The binder covered a surface of the target, a DUF2288 domain-containing protein from Gammaproteobacteria, that ran from a largely polar helix, past an acidic patch and a tryptophan on a strand, to the C-terminal tail. The structures and binding outcomes described here were all computed, and none was measured.

Target sequence: MSDEPVELNAAELRQKLNLETGQLPWSELQRHFARGVVVVADSQLDLIEVAAAFAEDDKTRIEQWIQHKQLARANDEHALNWSEQQPDFWSVVVAPWVIVQEITRH

Starting binder: MLRELFEILKEIHKILEEFFKEIGYPQNTKNQIKKDIESIEFIIKNPGPDSLKHLIKLIIRAIQFRIELEEEIERRENQ

Folding the sequences together gives this model.
Amino acid sequence: MSDEPVELNAAELRQKLNLETGQLPWSELQRHFARGVVVVADSQLDLIEVAAAFAEDDKTRIEQWIQHKQLARANDEHALNWSEQQPDFWSVVVAPWVIVQEITRH
Amino acid sequence: MLRELFEILKEIHKILEEFFKEIGYPQNTKNQIKKDIESIEFIIKNPGPDSLKHLIKLIIRAIQFRIELEEEIERRENQ
């Protein structure tokens, strides 16, 4: 379902994004990282608001998060650390991006 | 009777949220529980053809939250 996502109001969009949020391990995220589409959100951010900003093309909010180092395109340093630690992530897709937030269990 | 199941599921999420608030961690799990409560309230007010799919998803999430809570309590008791 969801052939027509562009006419959702702000509340409907956030509910859709929340219901599409899931968990995945690094082993499954790795293929998306290889394609360069992984975006990492700091654990203090609201993942759904980040996803909504991408869906709404809110460049100002995204640039502010990047400037404050709260949001970044995943890089090789991330991948190296994740290969070592094997974390799980909360993830939500806003095509083409896979937006993730590390689950802190310990 | 999906509405009644969603009401029960909402109460389960609220209970889980309170336990996570009391132990103070992890923050992003508390945020997801709060988002799930908001989604349930929205679905109750706006039922649609995907309501059953959403119910199943949210039940699975509640189970995941319960497991995470039990693991965290066990970690703290073993310290």
């Amino acid at each position: 379902m969801s052939d027509e996502p562009v006419e959702l109001n702000a509340a409907e969009l956030r509910q859709k994004l929340n219901l599409e949020t899931g968990q995945l391990p690094w082993s499954e995220l790795q293929r998306h990282f290889a394609r360069g589409v992984v975006v990492v959100a700091d654990s203090q951010l609201d993942l759904i608001e980040v996803a909504a900003a991408f869906a709404e093309d809110d460049k100002t909010r995204i640039e502010q998060w990047i400037q404050h180092k709260q949001l970044a395109r995943a890089n090789d340093e991330h991948a190296l650390n994740w290969s070592e630690q094997q974390p799980d992530f909360w993830s939500v897709v806003v095509a083409p991006w896979v937006i993730v937030q590390e689950i802190t269990r310990h | 009777m999906l509405r009644e199941l969603f009401e029960i599921l909402k109460e389960i999420h609220k209970i889980l949220e309170e336990f996570f608030k009391e132990i103070g961690y992890p923050q992003n799990t508390k945020n997801q529980i709060k988002k799930d409560i908001e989604s349930i309230e929205f679905i109750i007010k706006n039922p649609g053809p995907d309501s059953l799919k959403h119910l199943i998803k949210l039940i699975i999430r509640a189970i995941q939250f319960r497991i995470e809570l039990e693991e965290e309590i066990e970690r703290r008791e073993n310290q």

Binder helix 2 lay across target Q15, N18, D46 and W90, while helix 3 met target N18, L19, T21 and W90. Each round made substitutions in the current lead, initially this starting binder, and was judged against it.

## Round 1

S39T+E71H was predicted to improve binding and became the current lead. On helix 2, threonine kept serine's hydrogen bonds to target Q15 and N18 and added packing against target Q15 and L19, plausibly through its extra methyl group. On helix 3, H71 gave up a marginal contact with target R105, which gained a salt bridge to binder E68. Either substitution could have been responsible.

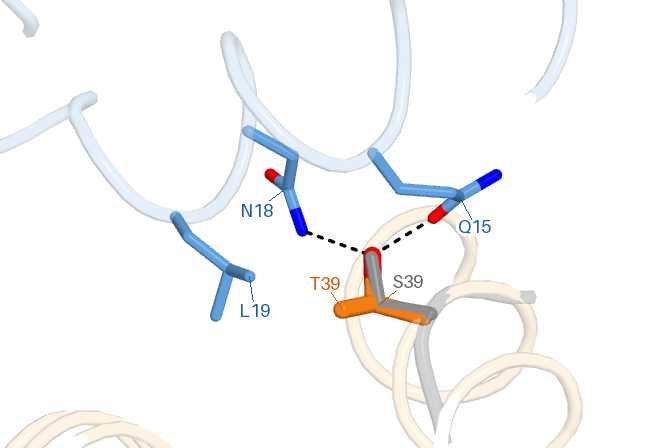
S39T beside target Q15, N18 and L19, with the old side chain gray, the new one orange and target residues blue. In every panel, a dashed line is a polar contact in that particular model; only those that persist from model to model count as bonds in the text.

## Round 2

K35D+T39N was predicted to impair binding severely. K35, on helix 2, had formed a salt bridge with target D46, and T39 had fitted against target Q15, N18 and L19. The variant could not be placed reliably, so repulsion between the new aspartate and target D46 is only an inference.

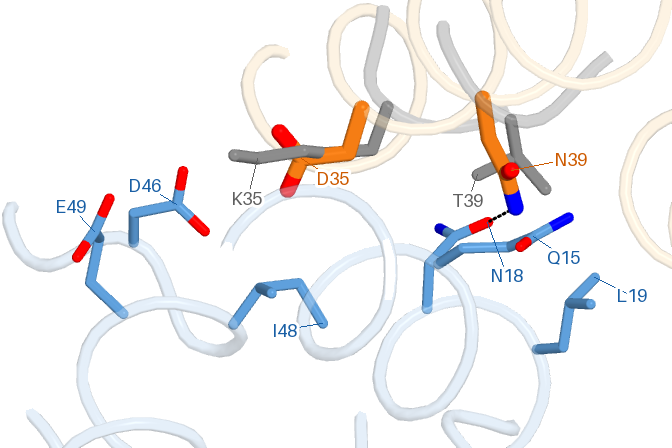
K35D and T39N with target Q15, N18, L19, D46, I48 and E49.

## Round 3

H13Y+K35N+D50E was predicted to improve binding greatly and was carried forward. N35 replaced the salt bridge to target D46 with a hydrogen bond, keeping the backbone hydrogen bond to target N18 and the packing on target I48. Binder Q27 and N31 gained contacts with target S43 and D46, respectively, while P26 left target T104 and F65 left target W90. A shorter side chain may have let helix 2 settle differently, although positions 13 (helix 1) and 50 (helix 3) could have contributed without steadily touching the target.

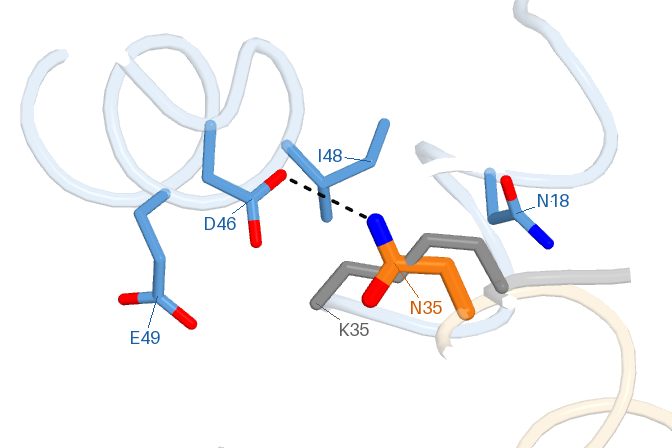
K35N with target N18, D46, I48 and E49.

## Round 4

Q27F+N28D+L58M left predicted binding about the same, and the current lead stood. Early in helix 2, F27 traded a hydrogen bond with target S43 for packing on target Q44. D28 moved from target Q101 to hydrogen-bond with target W90 and T104, while binder Q32 lost its bond to that tryptophan. On helix 3, M58 grazed target L19 just as leucine had. Gains and losses apparently cancelled.

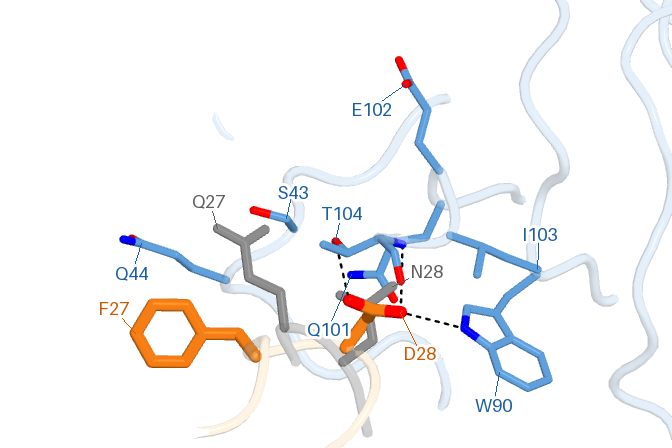
Q27F and N28D with target S43, Q44, W90, Q101 and T104.

## Round 5

F42S+H54Y+R75K was predicted to impair binding. On helix 2, serine replaced the ring's packing against target E12 and Q15 with a hydrogen bond to the latter, and binder T39 lost its own bonds to that glutamine. On helix 3, Y54 still rested on target L19, but K75 only brushed target H106, where arginine had packed. Losing the ring at 42 was a plausible cause, though not an isolated one.

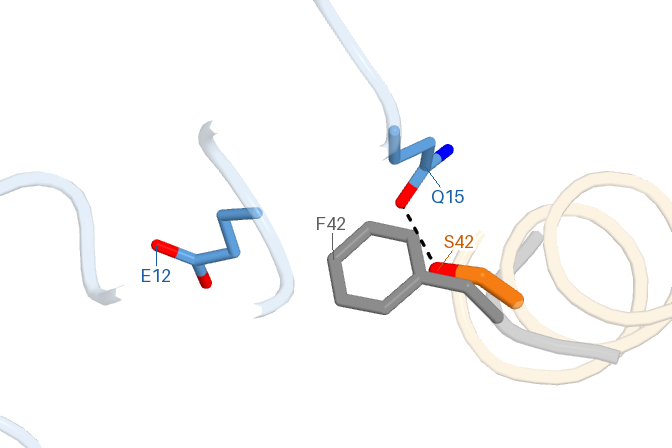
F42S with target E12 and Q15.

## Round 6

With N35E+T39A+F42Y, binding was predicted to be greatly impaired. E35 brought a negative charge near target D46 and E49, where asparagine had offered a hydrogen bond. A39, lacking a hydroxyl, touched target N18 but made none of threonine's hydrogen bonds. Y42 preserved the aromatic packing and reached target A11, so the other substitutions were the likelier causes.

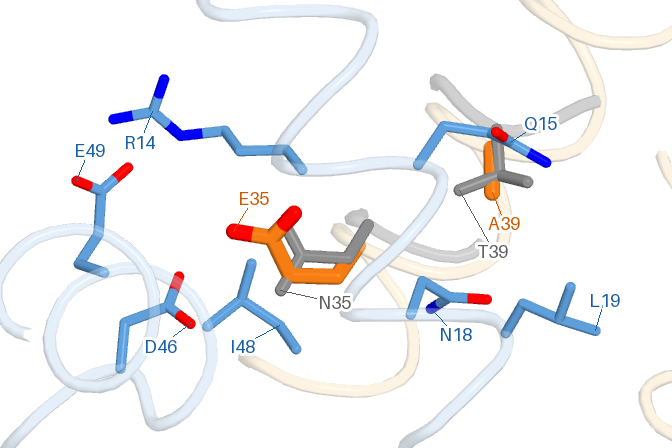
N35E and T39A with target Q15, N18, D46, I48 and E49.

## Round 7

Q32L+N35T was predicted to impair binding sharply. No dependable model of the complex emerged. Leucine could not have reproduced the hydrogen bond from Q32, on helix 2, to target W90, and threonine may have been too short to reach target D46 as N35 did.

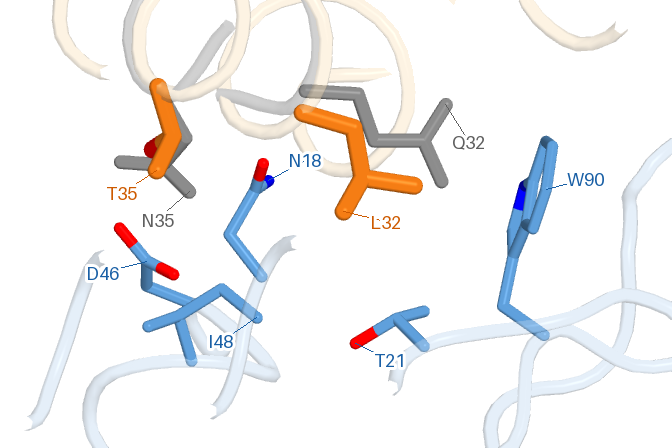
Q32L and N35T with target N18, T21, D46, I48 and W90.

## Round 8

N28K+N31H+D36T made no appreciable difference to predicted binding and was not kept. Along helix 2, K28 stayed against target Q101 and added hydrogen bonds with target S43 and T104, while H31 stayed against target D46 and bonded to the backbone of target Q44. T36 lost aspartate's hydrogen bond to target N18, a loss the new contacts may have offset.

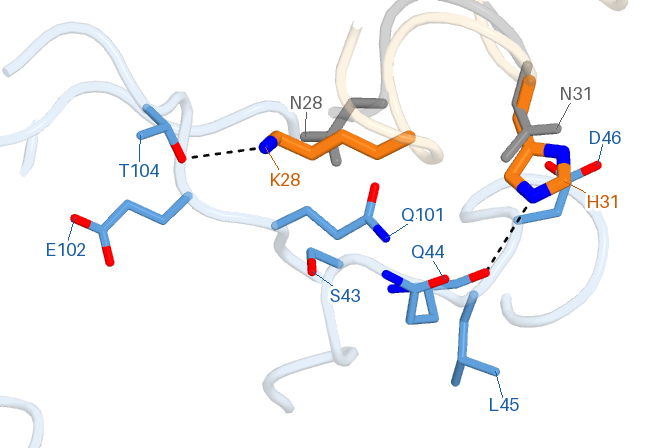
N28K and N31H with target S43, Q44, D46, Q101 and T104.

## Round 9

T39Y+K57L+R75Y was predicted to impair binding heavily. The binder's placement became uncertain. Tyrosine was probably too bulky for threonine's site among target Q15, N18 and L19. On helix 3, leucine could not supply K57's hydrogen bonds to the backbone of target L19 and T21, and the arginine that had lain against target H106 was also gone.

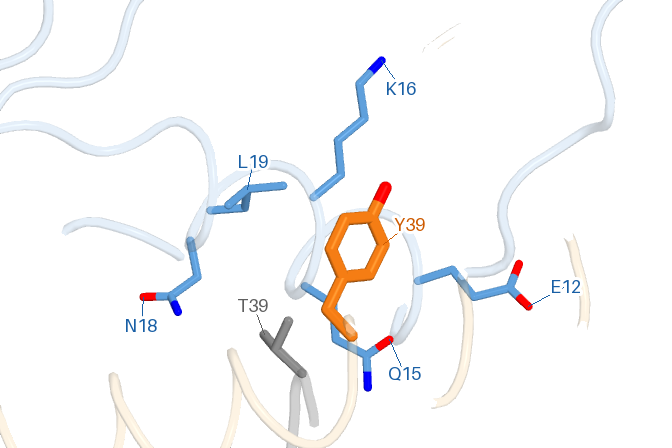
T39Y with target E12, Q15, K16, N18 and L19.

## Round 10

N35K+T39S, which restored two starting residues, was predicted to impair binding greatly. K35 regained its salt bridge with target D46, and S39 made the same contacts as threonine, so the local contacts explained little. Binder Q27 and N31 did lose their hold on target S43 and D46, suggesting that lysine's length might disturb the seating of helix 2.

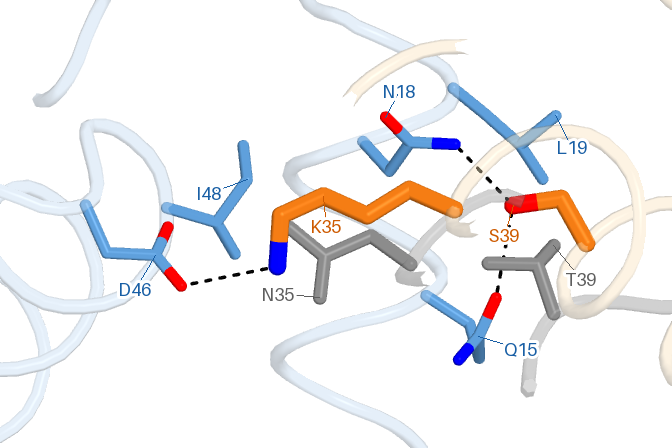
N35K and T39S with target Q15, N18, L19, D46 and I48.

## Round 11

For D36Y+L58I, the prediction was a severe impairment of binding. D36 had hydrogen-bonded to target N18, L58 had only skimmed target L19, and the variant had no trustworthy bound arrangement. Since round 8 had tolerated losing that hydrogen bond, tyrosine's bulk or isoleucine's branching seemed a better explanation.

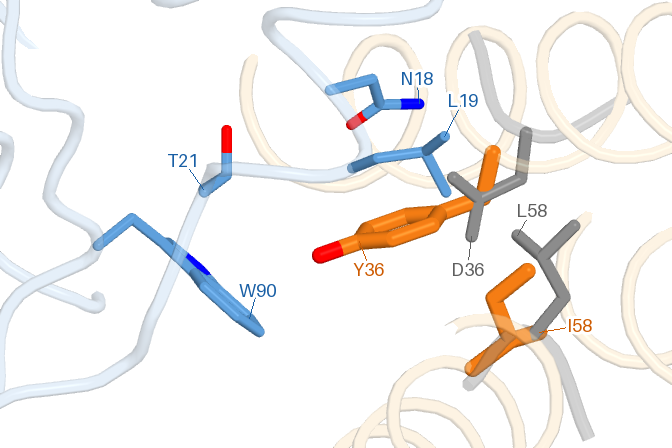
D36Y and L58I with target N18, L19, T21 and W90.

## Round 12

Q27M+N35V+F42L was predicted to impair binding by a wide margin. Its contacts could not be assigned with confidence. Methionine and valine lacked the amides that had bonded to target S43 and D46, and leucine offered target E12 and Q15 less surface than phenylalanine. Any of these could have mattered.

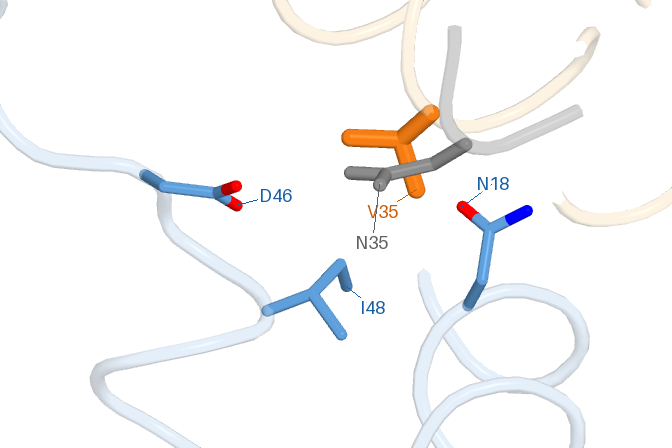
N35V with target N18, D46 and I48.

## Round 13

N28K+E38S+T39N was predicted to impair binding severely. The complex was not modelled reliably. K28 had been tolerated in round 8, and E38 on helix 2 had hardly reached target Q15, so suspicion fell on N39, also present in round 2. Its amide may not fit where threonine's hydroxyl met target Q15 and N18.

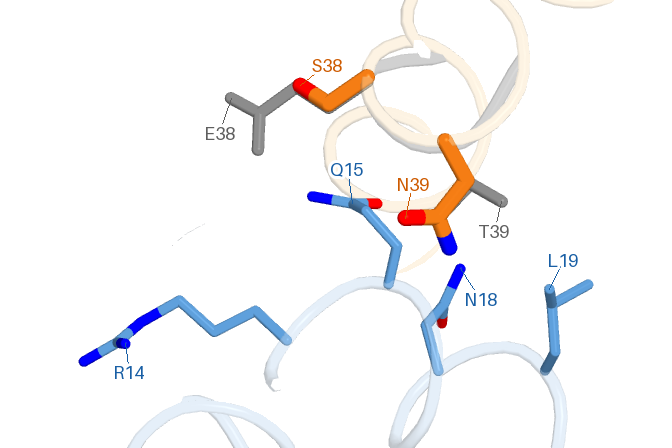
E38S and T39N, laid onto the earlier design's pose, with target R14, Q15, N18 and L19.

## Round 14

D36E+T39G was predicted to impair binding drastically. No convincing placement was found. Glycine removed the side chain that had engaged target Q15, N18 and L19 and may have loosened the helix, while glutamate may have overshot aspartate's partner, target N18.

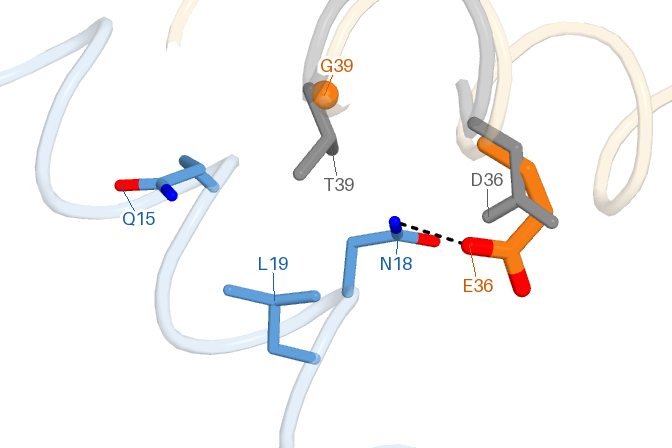
D36E and T39G with target Q15, N18 and L19.

## Round 15

Under Q27E+N35Y, binding was predicted to be greatly impaired. Yet E27 still hydrogen-bonded to target S43, and Y35 to target D46. The losses lay elsewhere: binder Q32's bond to target W90 and T39's backbone bond to target Q15. The large ring may have displaced its neighbours on helix 2.

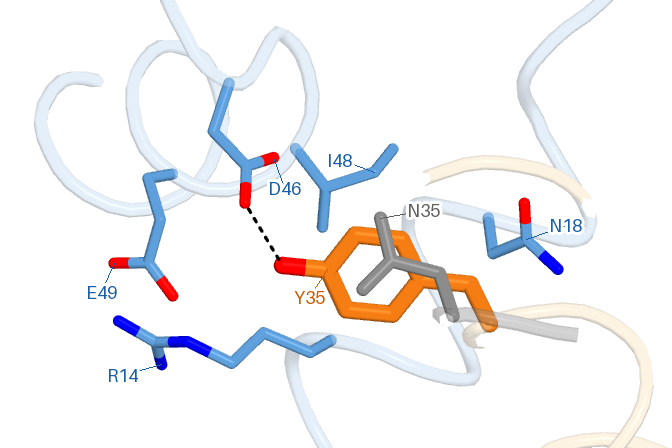
N35Y with target R14, N18, D46, I48 and E49.

## Round 16

E7K+K30I+G48S was predicted to improve binding and became the current lead. These positions, in helix 1, helix 2 and a loop, had no lasting target contact before or after. Binder P26 and F65 regained packing on target T104 and W90, while Q27 left target S43 and Q32 lost its hydrogen bond to target W90. The contacts did not clearly explain the gain, which may have come through the binder's own fold.

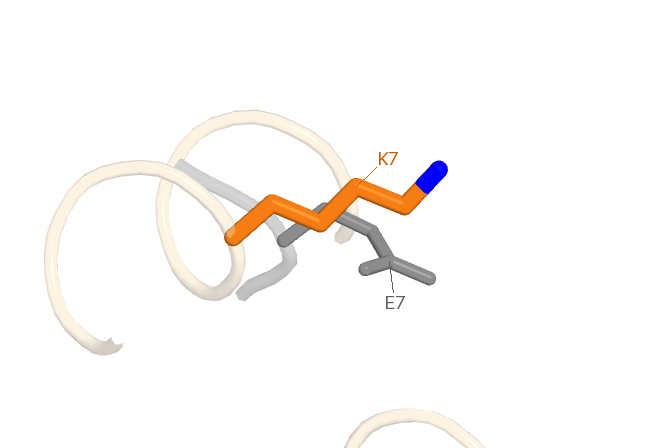
E7K, with no target residue near enough to be drawn.

## Round 17

N31H+F42L+F65W was predicted to impair binding sharply. H31 kept asparagine's contacts and added a bond to the backbone of target D46. L42 packed on target A11 and Q15 instead of E12 and Q15, and binder T39 lost its bonds to that glutamine, as in round 5. On helix 3, W65 remained against target W90, but binder R61 no longer packed there. Both L42 and W65 may therefore have unsettled a neighbour.

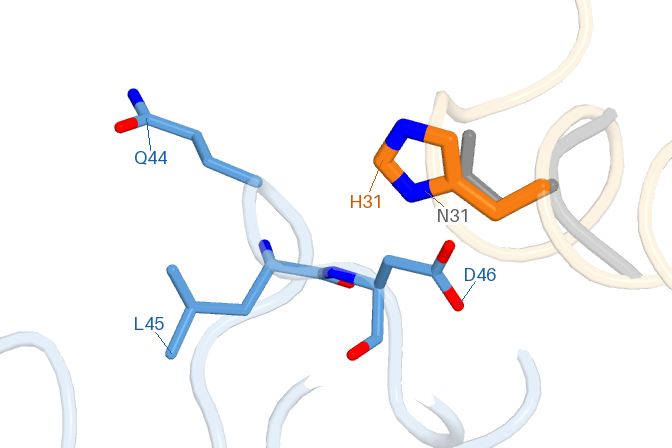
N31H with target Q44, L45 and D46.

## Round 18

T39H+R61Y was predicted to impair binding heavily. The bound position was left in doubt. R61, on helix 3, had hydrogen-bonded to target N18 and T21 while lying against target W90, a combination tyrosine was unlikely to match. Histidine may also have crowded the small site at 39.

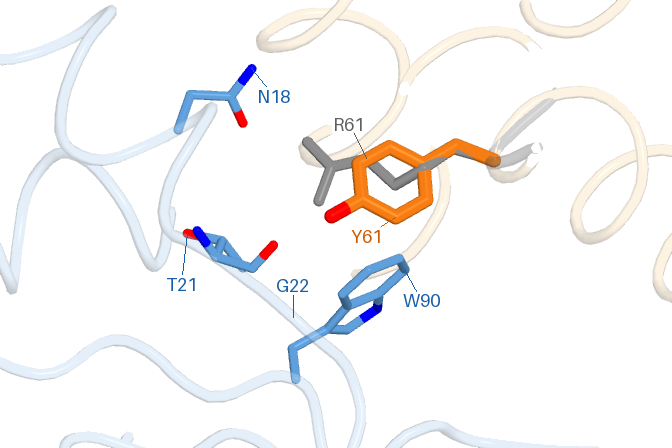
R61Y, laid onto the earlier design's pose, with target N18, T21, G22 and W90.

## Round 19

Y25F+F42I+R75E was predicted to impair binding greatly. F25, in a loop, lost tyrosine's contact with target R105, and E75 lost arginine's with target H106. I42 shifted from target E12 toward A11, binder T39 again lost its bonds to target Q15, and R61 came off target W90. The cost could have arisen at either end of the interface.

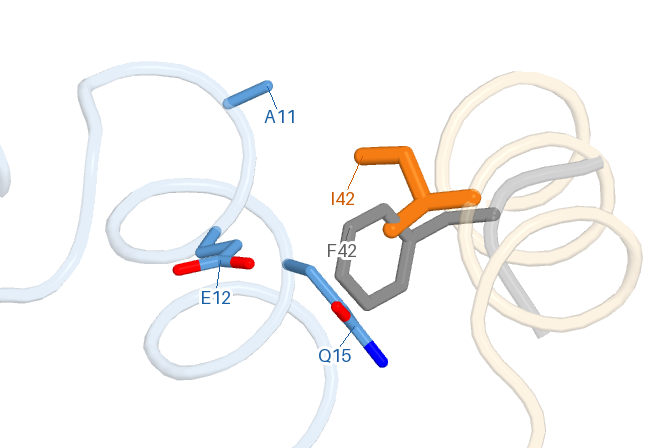
F42I with target A11, E12 and Q15.

## The final design and what the target favors

The best design came from round 16 and carried E7K+H13Y+K30I+K35N+S39T+G48S+D50E+E71H, together predicted to improve binding greatly over the start.

Final binder: MLRELFKILKEIYKILEEFFKEIGYPQNTINQIKNDIETIEFIIKNPSPESLKHLIKLIIRAIQFRIELEHEIERRENQ

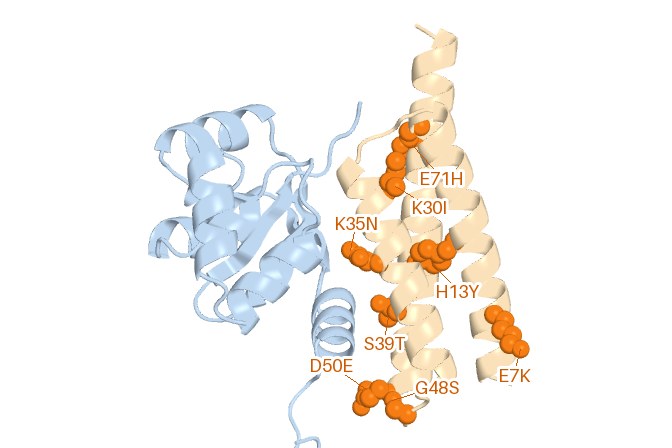
The whole final complex, with the target pale blue, the binder pale orange and side chains that differ from the start as orange spheres.

Because substitutions always came in groups, preferences at single positions are inferences. The predictions favored compact polar residues at the centre of helix 2: asparagine at 35, facing target D46 and I48, and threonine at 39, facing target Q15, N18 and L19. They also favored phenylalanine at 42, against target E12 and Q15. Around these, the best design retained binder Q32 and F65 on target W90, D36 on target N18, and the long basic side chains of K57 and R61 bonding to the target backbone. Binder Y25, E68 and R75 held the target's tail, while positions 27, 28 and 31 appeared more tolerant of change.

The predictions disfavored charged, bulky or beta-branched residues at 35, every alternative to threonine tried at 39, and smaller, nonaromatic residues at 42. Above all, they favored side chains that made their own contacts while leaving the hydrogen bonds around target Q15 and N18 intact.